# Editing a minibinder against an AtuA-like ferredoxin-fold domain-containing protein

Target, AtuA-like ferredoxin-fold domain-containing protein: MGIPVHELAHARAGDKGDTSNIGVFGYDDDSYQILKKELTATHVENELEEIVEGSVTRYDLPQLNGFNFVLEGALAGGVTTSARIDTHGKSLSYALLDIEVDHSYDC

Starting binder: SPQDEAEIAELKILFRRFIRVFESDKDFQKQFGEKFKILLDEIKSIIDSGKKLTLKEWEEYWSDVMALVEEGQRQ

Every structure and binding outcome here comes from computation rather than experiment.

## Binder helix 4

Problem: What is your verdict on E7D/Q73L in the binder: a help, a hindrance, or neither?

Solution: Neither, by prediction, so the starting design remains the current lead. The shorter D7 keeps a salt bridge to target K90 but loses the one to R12. L73 still lies against target Y59 and L61, but can only touch N68, where glutamine made a hydrogen bond. Helix 4 also loses contact with target K16, at no evident net cost.

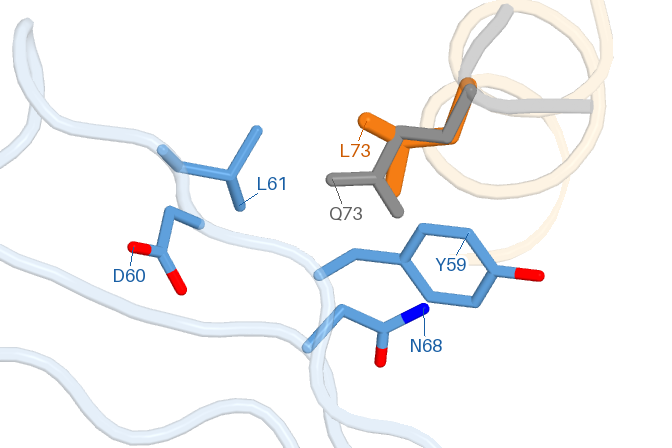
Q73L beside target Y59, L61 and N68, with the old side chain gray, the new one orange and target residues blue. Throughout, dashed lines are the polar contacts of just the one model drawn; a bond that most other predictions lack is treated as absent in the text.

Problem: Does W62F make the binder hold the target better?

Solution: No, predicted binding stays about the same, and the edit is not kept. Like tryptophan, phenylalanine rests against target R12 and F25, and it also meets A13 and G14. Either aromatic ring seems able to cover this surface.

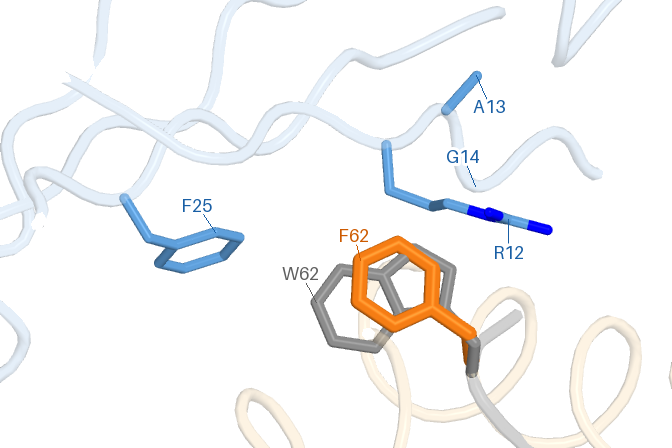
W62F with target R12, A13, G14 and F25.

## The target's Q63–L64 patch and R12

Problem: Assume D25T/F28H is introduced. Is binding predicted to drop?

Solution: Yes, it is, and we discard the pair. Binder D25, in a loop, only grazes target Q63, whereas F28 in helix 2 sits against Q63 and L64. Neither replacement keeps a steady contact. Putting polar histidine beside a leucine is the likelier cause, though this round cannot separate the edits.

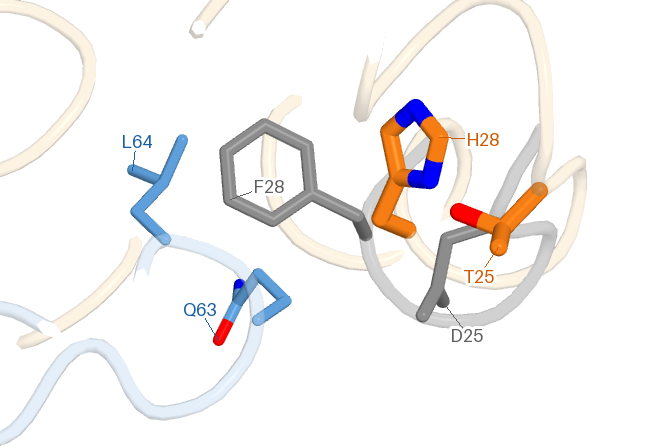
F28H and D25T near target Q63 and L64.

Problem: What consequence does V21M have for binding?

Solution: Predicted binding weakens, so valine stays. Methionine in helix 1 meets the same target residues, Q63 and L64, but binder R17 loses its side-on contact with L64, and binder S63 leaves target K16. The longer chain may crowd a spot that valine already fills.

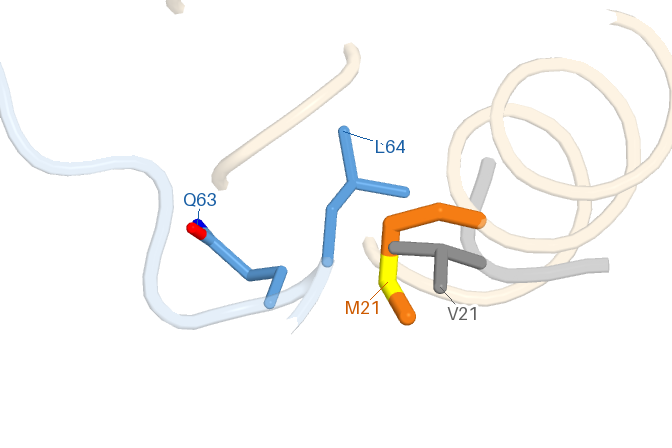
V21M against target Q63 and L64.

Problem: Which direction does binding move with E59Y?

Solution: Nowhere much; the prediction is flat and the current lead stands. This helix 4 position gives up its salt bridge to target R12. In exchange, tyrosine hydrogen-bonds to the target backbone at A13 and G89 and lies along D15, T87 and H88. The gains and losses may simply cancel.

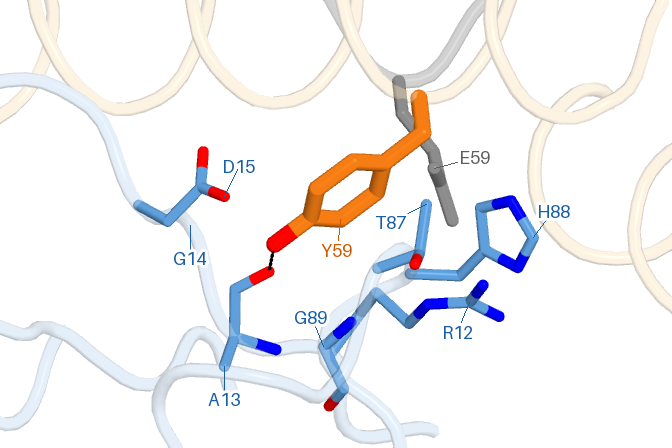
E59Y among target R12, A13, D15, T87, H88 and G89.

Problem: Would you call R17Y/V21Q a help, a hindrance, or neither?

Solution: A predicted hindrance, and we set it aside. Binder R17 hydrogen-bonds to the target backbone at G26 and L64; tyrosine keeps the L64 bond but trades G26 for N65. Q21 loses target Q63 and puts a polar amide beside nonpolar L64. Either edit could be responsible.

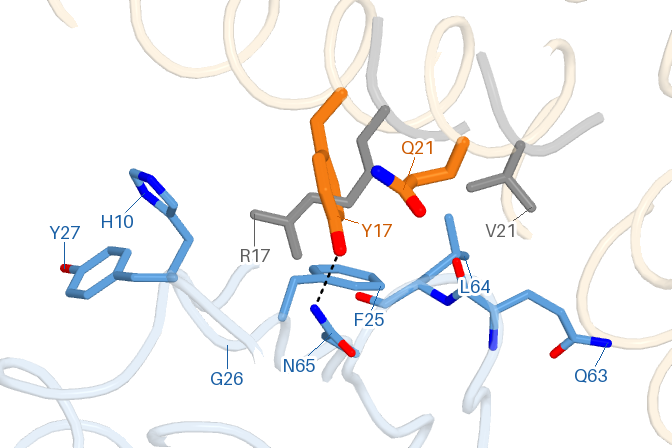
R17Y and V21Q near target G26, Q63, L64 and N65.

## Around target R12 and K90

Problem: Does E59D/S63D improve binding?

Solution: Yes, predicted binding goes up, and this design becomes the current lead. Binder E59 paired with target R12 alone, while D59 pairs with both R12 and K90. Position 63, which touched target K16 as serine, now forms a salt bridge to K90 and a hydrogen bond to the D15 backbone.

Nearby, binder W62 and M66 gain hydrogen bonds to target A13 and N21 respectively, both involving backbone. Short acidic side chains plausibly suit this positively charged region and settle helix 4 against it, but the credit belongs to the pair.

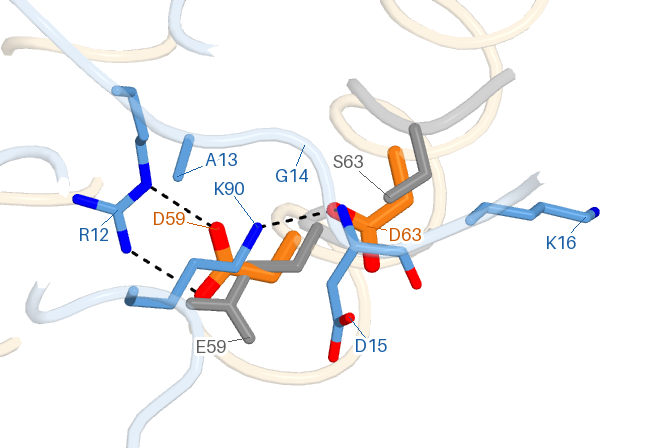
S63D and E59D with target R12, D15, K16 and K90.

Problem: Suppose we now make E7D/D59L. Is binding predicted to drop?

Solution: Yes, and the current lead stays. D7 reaches target K90 as well as R12, but uncharged L59 gives up its bridges to both and touches H88 instead. Leucine seems to offer neither aspartate's charge nor the hydrogen bonds that tyrosine made here, although it is not tested alone.

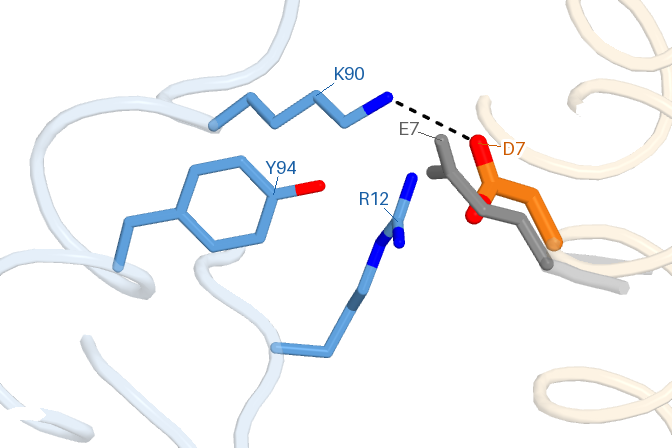
E7D near target R12, K90 and Y94.

Problem: What does D63K/Q73N do to binding?

Solution: Predicted binding is essentially unchanged, and neither edit is carried forward. N73 preserves glutamine's contacts with target Y59 and N68. K63 abandons target D15 and K90 for G14 and K16, and binder D59 also loses its K90 bridge. The contacts do not explain why this charge reversal is tolerated, which cautions against calling D63 essential.

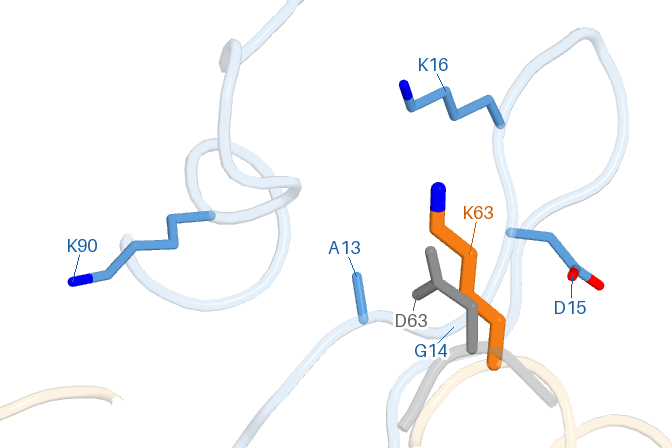
D63K near target G14, D15, K16 and K90.

Problem: Which way does binding move with E7D alone?

Solution: It stays level in the prediction, so we keep glutamate. The shorter acid in helix 1 loses the bridge to target R12 and only brushes R12, K90 and Y94. That bridge appears dispensable, which points further toward D59L as the cost in E7D/D59L.

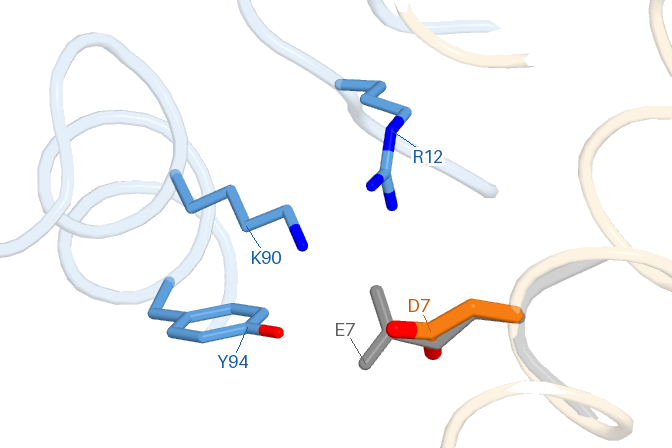
E7D with target R12, K90 and Y94.

## Along the target's strands

Problem: What is your verdict on L14F/R74N?

Solution: A large predicted hindrance, and we reject it. Binder L14 in helix 1 nestles against target H10 and F25; phenylalanine spreads onto A11 and R12 too, while binder W62 and M66 lose hydrogen bonds involving backbone. At the end of helix 4, N74 replaces a salt bridge to target E72 with a hydrogen bond to Y59. Touching more residues need not mean fitting better.

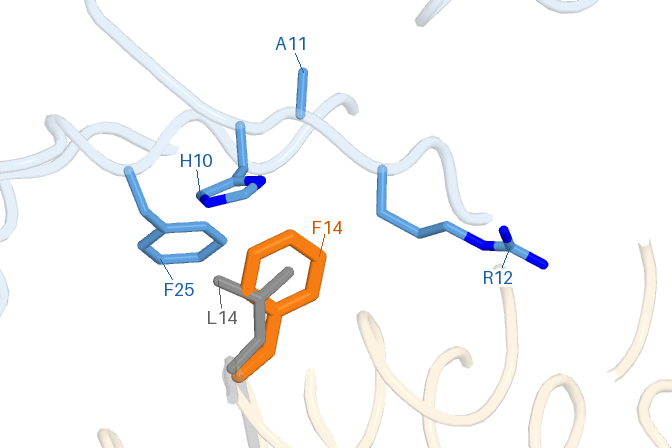
L14F against target H10, A11, R12 and F25.

Problem: Does L14F by itself improve binding?

Solution: No, predicted binding is worse, so leucine stays. The ring meets target H10 and F25 as leucine does, but binder D59 loses target K90 and binder W62 loses its bond to the R12 backbone. The extra bulk may disturb the seating of helix 4. The drop is smaller than with L14F/R74N, suggesting that R74N adds a cost of its own.

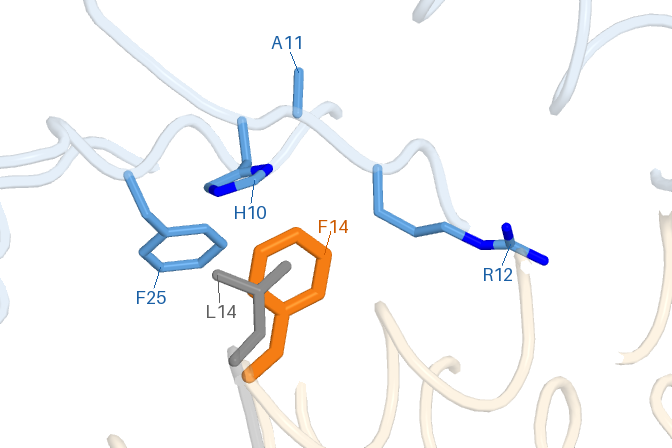
L14F alone, with target H10, A11, R12 and F25.

Problem: Assume V69I is introduced. Is binding predicted to drop?

Solution: No, it is predicted to stay level, and the current lead is unchanged. Both branched side chains sit on helix 4 against target L61 and N68. There seems to be room for an extra carbon but no reward for it.

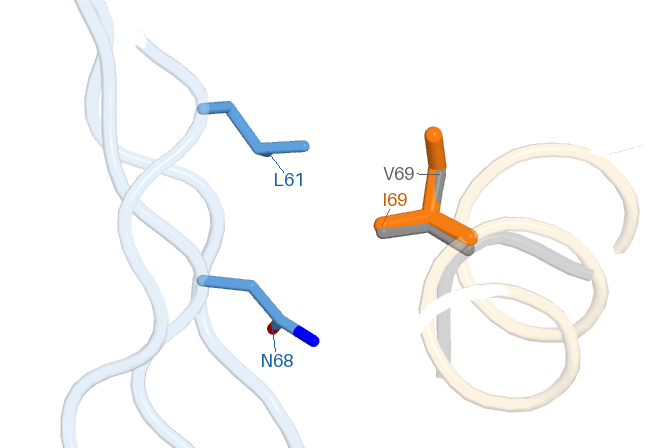
V69I beside target L61 and N68.

Problem: What consequence does F32V/M66Q have?

Solution: Predicted binding becomes weaker, and we keep neither edit. Binder M66 lies over target G14, N21 and G23, whereas glutamine only skims them. Glycines leave a shallow surface that a flexible nonpolar chain may cover better. V32 loses phenylalanine's faint touch on target L61, and binder F28 slips off target Q63, so helix 2 may share the blame.

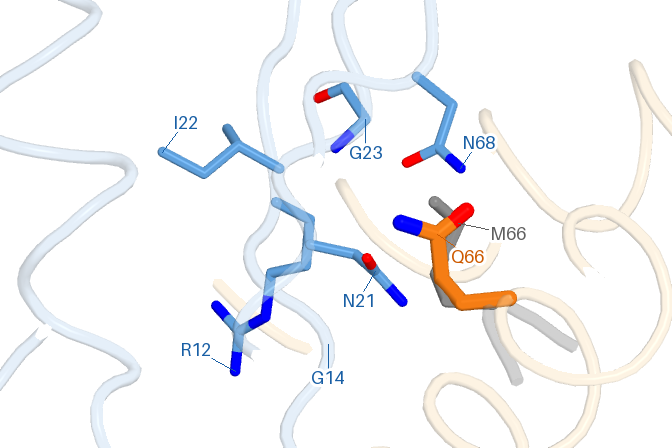
M66Q over target G14, N21 and G23.

## The flanks of the interface

Problem: Which direction does binding move with E7Y/V21Y?

Solution: Sharply downward in the prediction, so the current lead holds. Y7 swaps the bridge to target R12 for contact with K90 and a hydrogen bond to Y94. Y21 still meets target Q63 and L64, while binder D59, W62 and M66 each lose a polar interaction. As with methionine, bulk at position 21 may shift the binder, though Y7 could contribute.

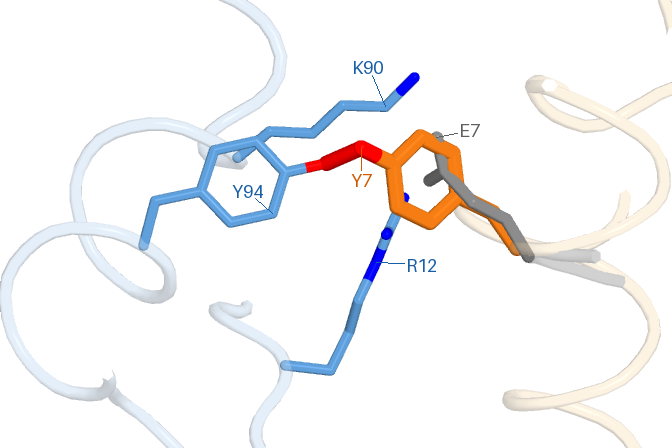
E7Y near target R12, K90 and Y94.

Problem: Is E7F/D59E a help, a hindrance, or neither?

Solution: A hindrance, by prediction, and it is not kept. F7 gives up target R12 and finds no lasting partner. E59 retains its bridge to R12 but loses K90. Aspartate's shorter reach may suit these charges better, but the edit at position 7 clouds the comparison.

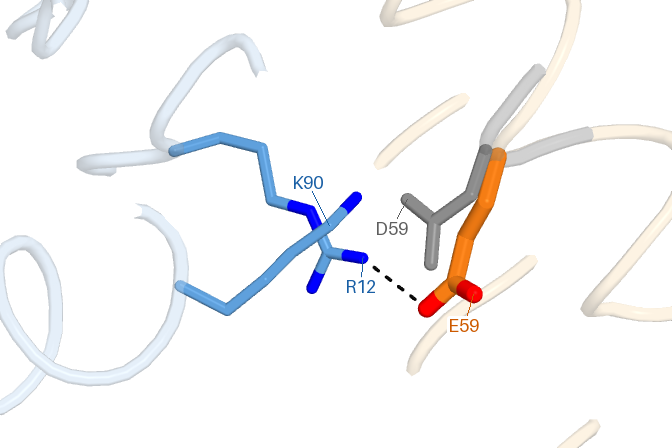
D59E with target R12 and K90.

Problem: Does R17Q/F32H make binding stronger?

Solution: No, it is predicted to weaken, so we drop both edits. Shorter and uncharged, Q17 loses arginine's hydrogen bonds to the target backbone at G26 and L64. H32 no longer grazes target L61, and binder W62 loses its backbone bonds too. Arginine's reach probably matters, though F32 may also support the binder's own fold.

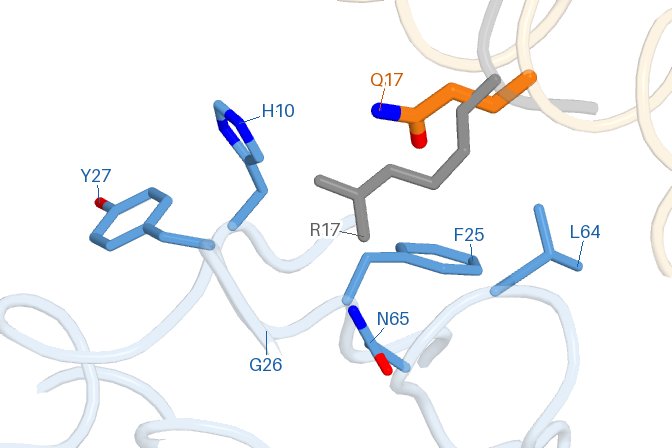
R17Q near target G26, L64 and N65.

Problem: Suppose we make Q73A/R74Y. Is binding predicted to drop?

Solution: Yes, and the current lead remains. Alanine is too small to keep glutamine's contact with target Y59 or its hydrogen bond to N68. Y74 forfeits the salt bridge to target E72 and hardly reaches Y59. The end of helix 4 loses its hold at both positions, so we cannot apportion the loss.

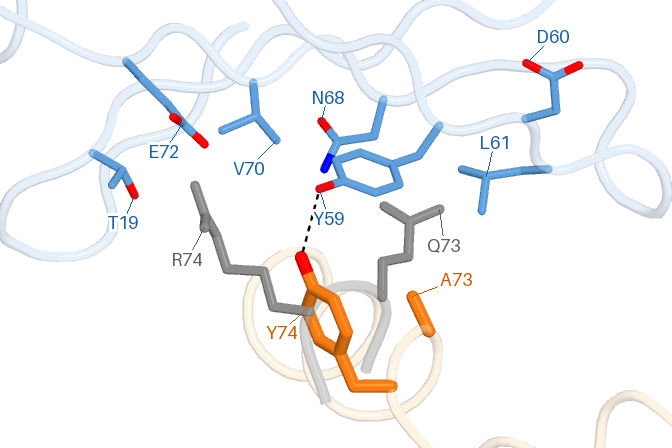
Q73A and R74Y near target Y59, N68 and E72.

Problem: What consequence does E70L have for binding?

Solution: Predicted binding becomes stronger, and the edit joins the current lead. Binder E70 in helix 4 hydrogen-bonds to target T19; leucine makes nonpolar contact with that threonine instead. Covering its methyl group without partly burying a charge may be worth more than the hydrogen bond.

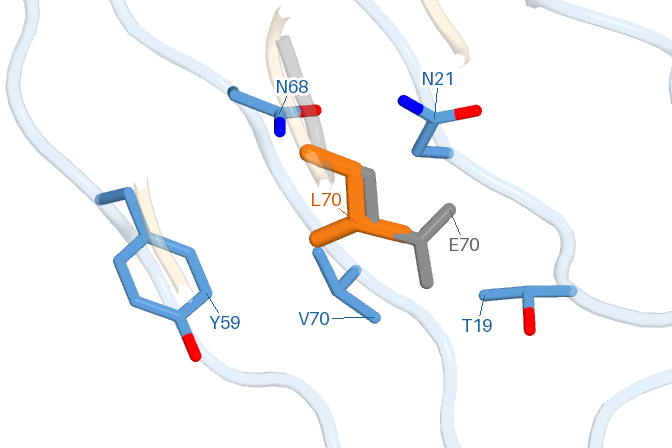
E70L near target T19, N21 and V70.

## The whole interface

The best design carries E59D/S63D/E70L. Its interface is modelled with confidence, and it is predicted to bind far better than the starting design.

Final binder: SPQDEAEIAELKILFRRFIRVFESDKDFQKQFGEKFKILLDEIKSIIDSGKKLTLKEWDEYWDDVMALVLEGQRQ

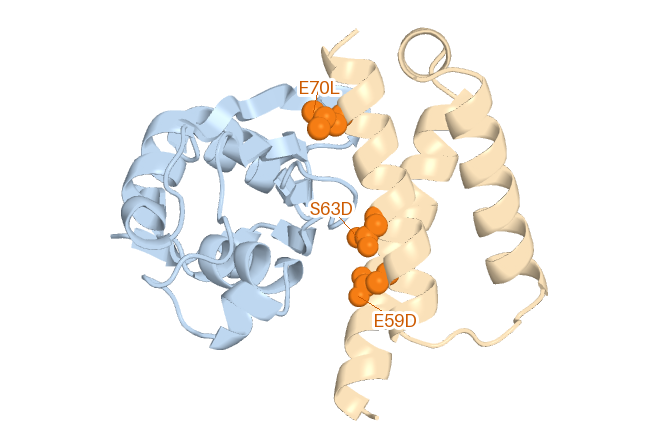
The final complex, with the target pale blue, the binder pale orange and the changed side chains as orange spheres.

The predictions favor a closely fitted nonpolar center. Binder L14, F18, V21 and F28 cover the target surface from H10 and F25 to Q63 and L64. On helix 4, they favor an aromatic ring at 62 against target R12 and F25, methionine at 66 over the target's glycines, valine or isoleucine at 69, and leucine at 70 against target T19.

Around that center, they favor aspartates at binder 59 and 63 facing target R12 and K90, a benefit seen only as a pair. They also favor keeping binder R17 for the target backbone, an amide at 73 for target N68 (leucine also seems tolerated), and binder R74 for target E72, though this evidence comes from paired edits.

The clearest thing to avoid is extra bulk at binder 14 or 21, where even single edits weaken predicted binding. Designs with polar replacements at 28 or 66, leucine at 59, or aromatic rings at 7 also fare worse, although each carries another edit that may share the cost.